# A nanobody against a Chloroflexota nucleotidyltransferase

The target is a nucleotidyltransferase from a Chloroflexota bacterium.

Target sequence: MVESIDDRLNLARELLQVARDEFAKAEEAKGRAAVIGLRNACGKGWLAALEATNWYFLMQGVSESQLPENDRGRKYFAAQYMDRSMRRAYLEMRETFHIDGYYDASVDFDDMPRHFSELEEYIDAMEESGRNGSG

Starting nanobody, numbered sequentially: DVQLVESGGGLVQAGGSLGLSCAASGTTINIVLPGWYRQAPGKQREMVATSSDTGVLLYADSAKGRFTISRDNAKNTVYLQMNSLKPEDTAVYYCNYVQLRGDGTLKYYWGQGTQVTVSS

In silico complex, binder last:
Amino acid sequence: MVESIDDRLNLARELLQVARDEFAKAEEAKGRAAVIGLRNACGKGWLAALEATNWYFLMQGVSESQLPENDRGRKYFAAQYMDRSMRRAYLEMRETFHIDGYYDASVDFDDMPRHFSELEEYIDAMEESGRNGSG
Amino acid sequence: DVQLVESGGGLVQAGGSLGLSCAASGTTINIVLPGWYRQAPGKQREMVATSSDTGVLLYADSAKGRFTISRDNAKNTVYLQMNSLKPEDTAVYYCNYVQLRGDGTLKYYWGQGTQVTVSS
């Protein structure tokens, strides 16, 4: 089966749902297990943001083999293909889910529903911009 | 790399049951989302069931209550038990693995597919 370009966007939404469900489990846990659960949920959230971002780059004409494979490359591609508002949103997703959430485990549990909503908005924005042409 | 082989498809009467399996081989570490997808002729491929690396299960609305995804990590095998089958379930079923690579990117692997046909 040949991979569809929309597979990445669909996976982004699946990962967001997985992240939400993992967070719900973390809320019922205690101590270290809750922290591990939060980190896992944020890790899935970051992967969701990455897949949506890469889908957007594909829609701009970047080939699969040219997709960025590290943070430096993603910042470079964001500068090339995103306006200021989109770049800010990308960096906020990275800060929240990748840095504060997954690596540092410093995100407040009470803020997570808002962060997931912001991630959903990010994914929606990438889809809207990608399907409407230049974004 | 990862190779996936589906088996268990076939012809079954409406209301019947069928069990699919997906054997994975190769470098099967860091698999975050083993899952099952299906595609009917002329339609887009759709998710049926997904099992995350932390045990979160997702099902399409059309599968809830009828299908069960499970896995045997020792055998590198993912299963889909399908009960109460309907003609609308007729499709080629694919297993899919999503692997988190060391560079933080995701790699997708697909099996060859197995045909499921539900007759009325």
């Amino acid at each position: 089966m040949v991979e569809s370009i929309d597979d990445r966007l669909n996976l982004a939404r699946e990962l967001l749902q997985v992240a939400r469900d993992e967070f719900a489990k973390a809320e019922e846990a205690k101590g270290r297990a809750a922290v591990i659960g939060l980190r896992n949920a944020c890790g899935k959230g970051w992967l969701a943001a990455l897949e949506a971002t890469n889908w957007y780059f594909l829609m701009q004409g970047v080939s699969e083999s040219q997709l960025p494979e590290n943070d430096r490359g993603r910042k470079y591609f964001a500068a090339q293909y995103m306006d200021r508002s989109m770049r800010r949103a990308y960096l906020e997703m990275r800060e929240t889910f990748h840095i504060d959430g997954y690596y540092d485990a410093s995100v407040d549990f009470d803020d997570m529903p808002r962060h997931f909503s912001e991630l959903e908005e990010y994914i929606d924005a990438m889809e809207e911009s990608g399907r409407n042409g230049s974004g | 790399d990862v190779q996936l082989v589906e088996s268990g498809g076939g012809l079954v009467q409406a209301g019947g049951s069928l069990g699919l399996s997906c054997a994975a081989s190769g470098t099967t570490i860091n698999i975050v989302l083993p899952g099952w997808y299906r595609q009917a002729p002329g339609k887009q491929r759709e998710m049926v069931a997904t099992s995350s690396d932390t045990g979160v299960l997702l099902y399409a609305d059309s599968a809830k209550g009828r299908f069960t995804i499970s896995r045997d990590n020792a055998k590198n095998t993912v299963y889909l038990q399908m009960n109460s089958l309907k003609p609308e379930d007729t499709a080629v079923y694919y297993c899919n693995y999503v692997q988190l690579r060391g560079d933080g990117t995701l790699k997708y692997y697909w099996g060859q597919g197995t045909q499921v046909t539900v007759s009325s």

No experimental measurements enter this account: all structures and binding effects are computational predictions.

## Position 108 and the CDR2 loop

The Tyr108His form of the binder is predicted to grip the target far less tightly than the starting design, which remains the template. In CDR3, tyrosine lies against the target's Arg8 and Leu11 and hydrogen-bonds to its Glu51. Histidine keeps only Leu11, probably because its shorter side chain cannot span the site.

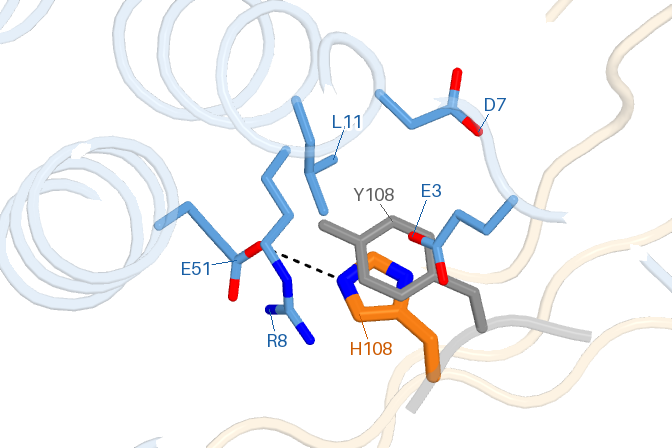
Tyr108His near target Arg8, Leu11 and Glu51, with the old side chain gray, the new one orange and target residues blue. These views use one predicted model apiece and draw its polar contacts as dashes; the text goes by what most predictions agree on, which may be fewer bonds.

With Thr28Val/Gly55Asp, the modelled complex seems more tightly bound, and the pair enters the template. Neither Val28 in CDR1 nor Asp55 in CDR2 makes a lasting contact, although the backbone of neighbouring Thr54 gains a hydrogen bond to the target's Lys25. The benefit may be indirect and cannot be assigned to either swap.

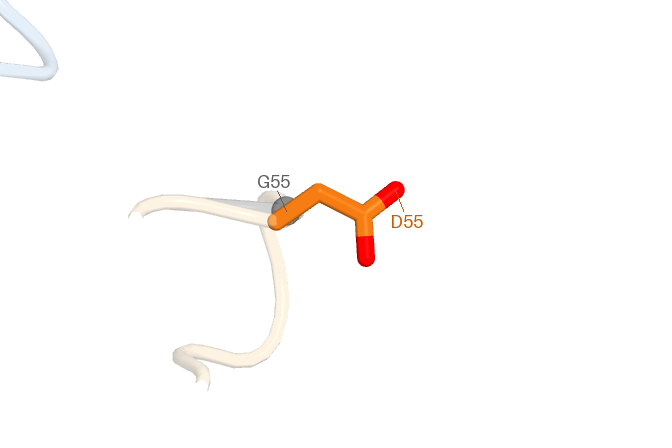
Gly55Asp, with no target residue close enough to draw.

The Thr54Arg swap compromises predicted affinity and is set aside. Arginine rests against the target's Glu22 and Asn40 and keeps the backbone bond to Lys25, but loses threonine's hydrogen bond to Glu22. The binder's Ser52 takes up that bond while leaving target Val18, which suggests that the long side chain unsettles the loop.

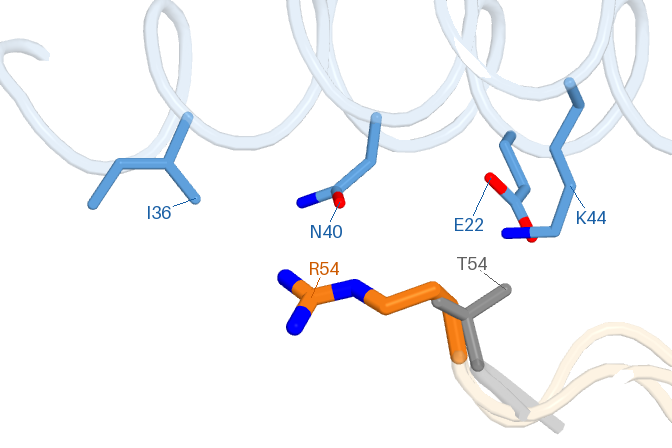
Thr54Arg with target Glu22, Ile36, Asn40 and Lys44.

The binder with Val56Lys is predicted to fall far short of the template. Valine in CDR2 sits against the target's Val18 and Asp21, whereas the lysine variant cannot be placed reliably. Despite the acidic neighbourhood, compact nonpolar packing may matter more here than complementary charge.

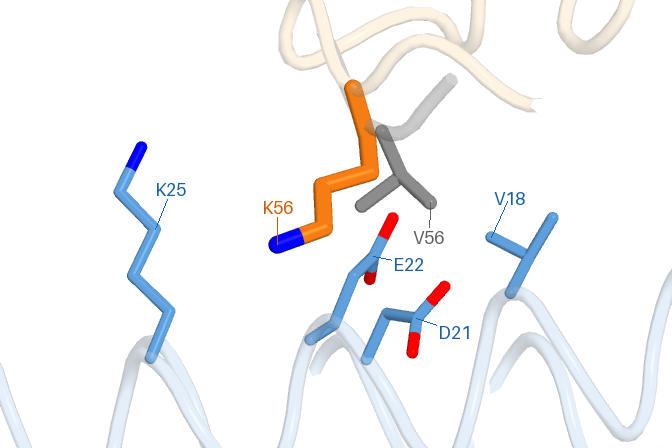
Val56Lys with target Val18, Asp21, Glu22 and Lys25.

The Leu58Ile/Tyr108Arg form is expected to hold the target less tightly, so neither swap is kept. In CDR2, isoleucine retains the target's Gln17 and Val18 but loses Glu14. Arg108 keeps target Leu11 and hydrogen-bonds to the backbone of Asp7 but, like histidine, gives up Arg8 and Glu51. Either swap could be responsible.

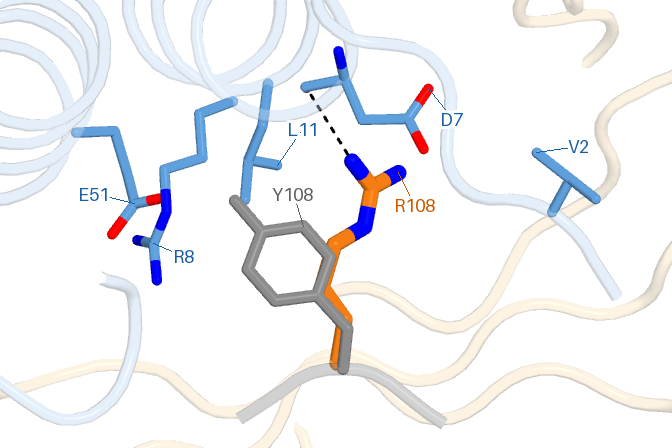
Tyr108Arg with target Asp7, Arg8, Leu11 and Glu51.

With Leu58Gly, the complex seems far more loosely bound in the prediction, and leucine stays. No dependable binding arrangement emerges. Glycine removes the side chain that covers the target's Glu14, Gln17 and Val18, and probably makes the strand more flexible too.

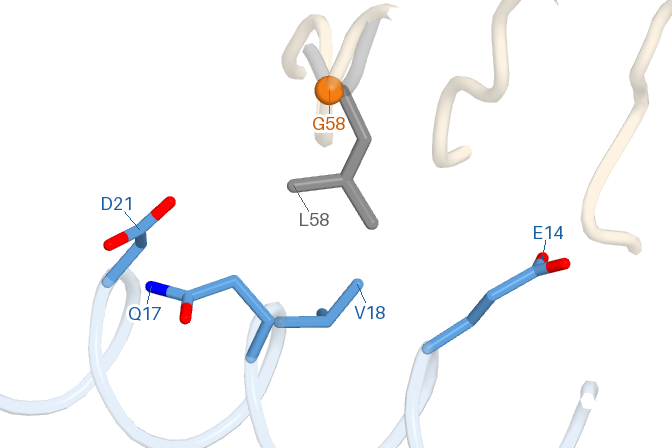
Leu58Gly laid onto the earlier pose, beside target Glu14, Gln17 and Val18.

## Position 106 and the neighbouring loops

The Leu106Asn swap severely compromises computed affinity and is dropped. Leucine in CDR3 nestles against the target's Leu47 and Glu51, while the asparagine variant has no convincing placement. A polar amide of similar size is presumably a poor partner for the nonpolar Leu47.

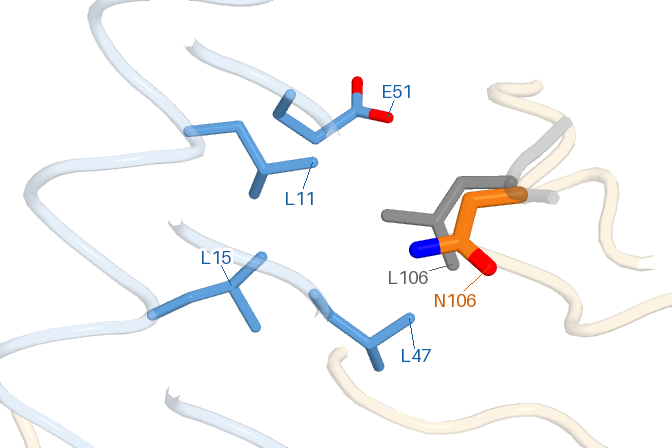
Leu106Asn laid onto the earlier pose, beside target Leu11, Leu15, Leu47 and Glu51.

The binder with Pro34Met is predicted to outbind the template and replaces it. Neither side chain at this CDR1 position touches the target consistently, and the binder's Leu33 loses its contact with target Leu11. The contacts do not explain the gain, though removing proline may relieve a backbone constraint.

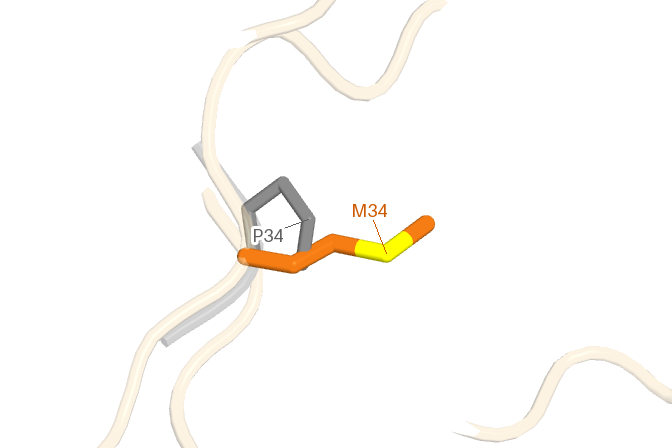
Pro34Met, with no target residue within drawing distance.

The Leu106Tyr form is modelled as gripping far less tightly and is not retained. Tyrosine keeps the target's Leu47, reaches Leu50 and hydrogen-bonds to the backbone of Gly43, but abandons Glu51. Elsewhere, the binder's Val56 and Val98 lose target Val18 and Leu11, respectively. The bulky ring appears to shift the binder, at a cost its new contacts do not repay.

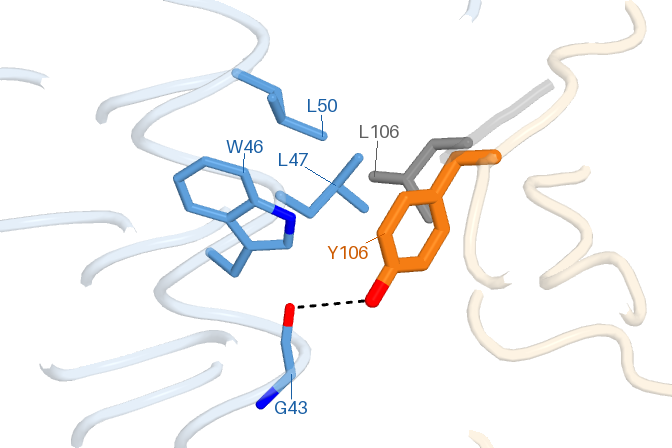
Leu106Tyr with target Gly43, Trp46, Leu47 and Leu50, the old binder laid onto the new pose.

With Val56Tyr, the computed complex seems much looser, and the template stands. Tyrosine contacts the target's Asp21, Glu22 and Lys25 and hydrogen-bonds to the Asp21 backbone, but leaves Val18. The binder's Thr54 also loses its bond to Lys25. As with lysine, a larger side chain seems unable to reproduce valine's close fit.

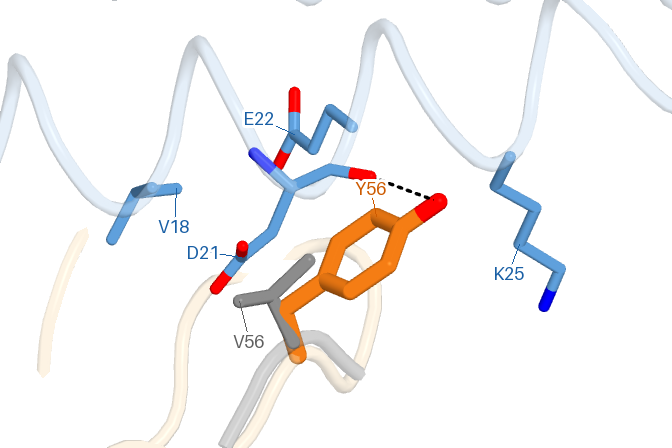
Val56Tyr with target Val18, Asp21, Glu22 and Lys25.

The double swap Ser52Asn/Val56Arg sharply lowers predicted affinity and is discarded. Both original residues lie against the target's Val18, and their replacement leaves the binder's position uncertain. Crowding would fit the earlier rounds at position 56, but the two effects cannot be separated.

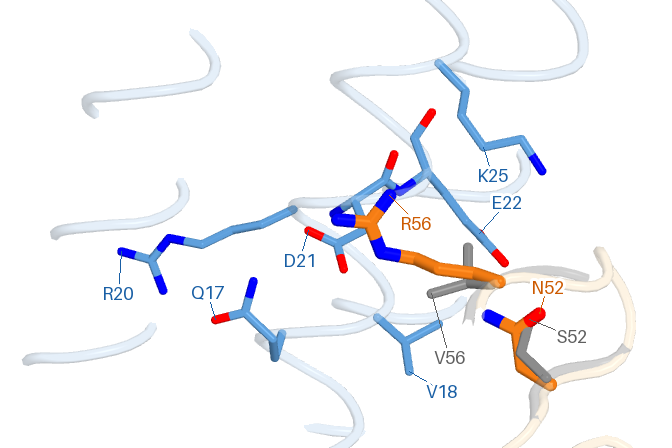
Ser52Asn/Val56Arg laid onto the earlier pose, beside target Val18, Asp21, Glu22 and Lys25.

The binder with Asp55Asn roughly matches the template in predicted binding, so aspartate stays. Both side chains only graze the target's Lys25, suggesting that negative charge contributes little here.

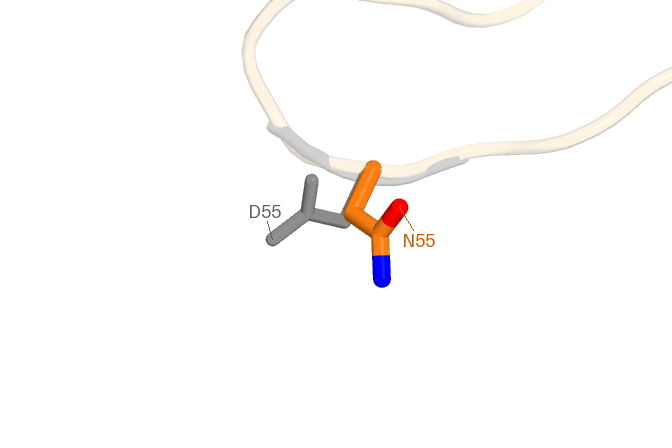
Asp55Asn, with no target residue near enough to show.

## The CDR3 tip and CDR1

The Gly104Phe form is predicted to grip more tightly and becomes the template. Glycine merely brushes the target's Leu47 and Leu50. Phenylalanine packs against both, along with target Trp46, His98 and Tyr102, and its backbone hydrogen-bonds to Arg74. Next door, the binder's Asp103 trades an unfavourable approach to target Glu69 for contact with Asn70 and a hydrogen bond to the Asp71 backbone. The ring probably fills a largely hydrophobic pocket that glycine leaves empty.

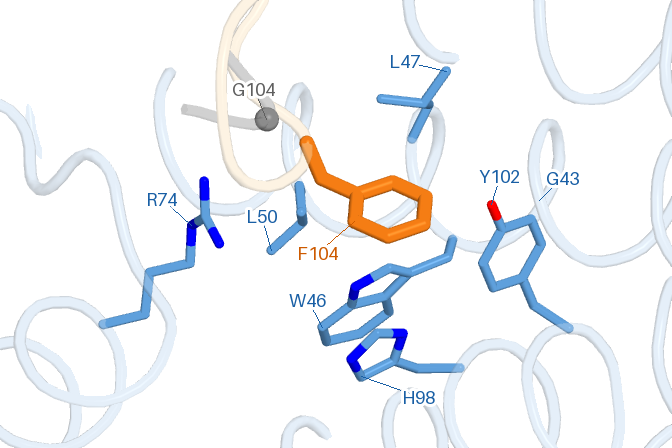
Gly104Phe with target Trp46, Leu47, Leu50, Arg74, His98 and Tyr102.

With Phe104Ile, the modelled complex seems more loosely bound, so phenylalanine remains. Isoleucine touches only the target's Leu50 and Glu69, losing the aromatic partners and the Arg74 bond, while the binder's Asp103 loses its new contacts. Hydrophobicity alone appears insufficient without the reach of a flat ring.

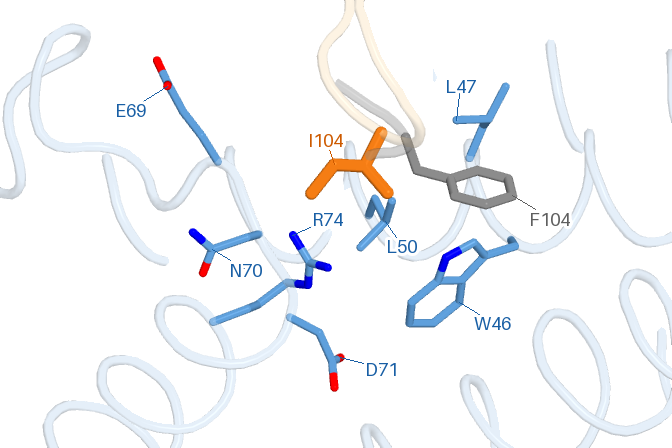
Phe104Ile with target Trp46, Leu47, Leu50, Glu69 and Arg74.

The Leu33Val swap largely spares predicted affinity, and the template is unchanged. Leucine in CDR1 rests on the target's Leu11 and Leu15, which the shorter valine scarcely reaches. That packing therefore seems to contribute modestly.

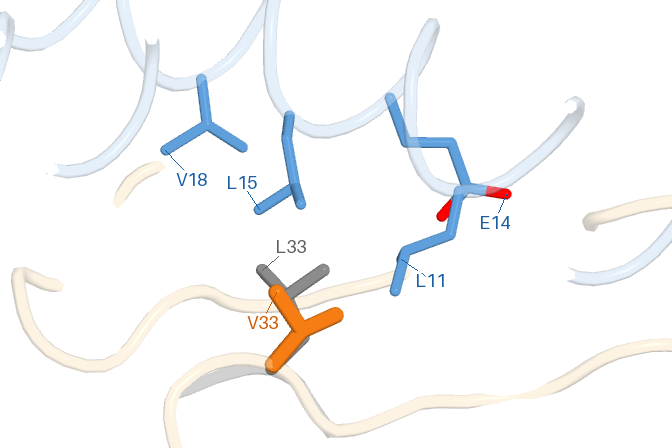
Leu33Val with target Leu11, Glu14, Leu15 and Val18.

## What the target asks of a binder

The best design carries Thr28Val/Pro34Met/Gly55Asp/Gly104Phe. It is predicted to bind far better than the starting nanobody, through a confidently modelled interface.

Final sequence: DVQLVESGGGLVQAGGSLGLSCAASGTVINIVLMGWYRQAPGKQREMVATSSDTDVLLYADSAKGRFTISRDNAKNTVYLQMNSLKPEDTAVYYCNYVQLRGDFTLKYYWGQGTQVTVSS

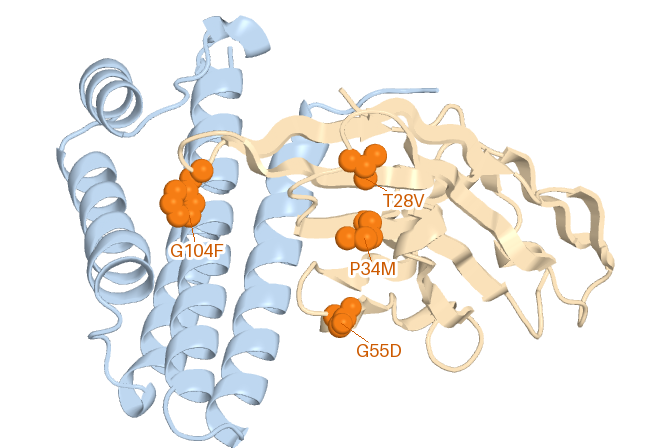
The final complex, with the target pale blue, the binder pale orange and side chains that differ from the start as orange spheres.

In CDR3, the predictions favor an aromatic ring at 104 for the target's pocket around Trp46 and Leu50, leucine at 106 against target Leu47, and tyrosine at 108 to bridge target Arg8, Leu11 and Glu51. In CDR2, they favor threonine at 54 to bond with target Glu22, and valine at 56 and leucine at 58 to cover target Val18. The binder's Tyr37 and Arg45 add polar links to target Glu14 and Asp7, though neither is varied.

Binder positions 33 and 55 tolerate conservative swaps, and changes outside direct contact, as at 34, can help. The predictions argue against long or bulky side chains at 54 and 56, even positive ones facing acidic residues, against removing the side chain at 58, and against a polar amide or a large ring at 106.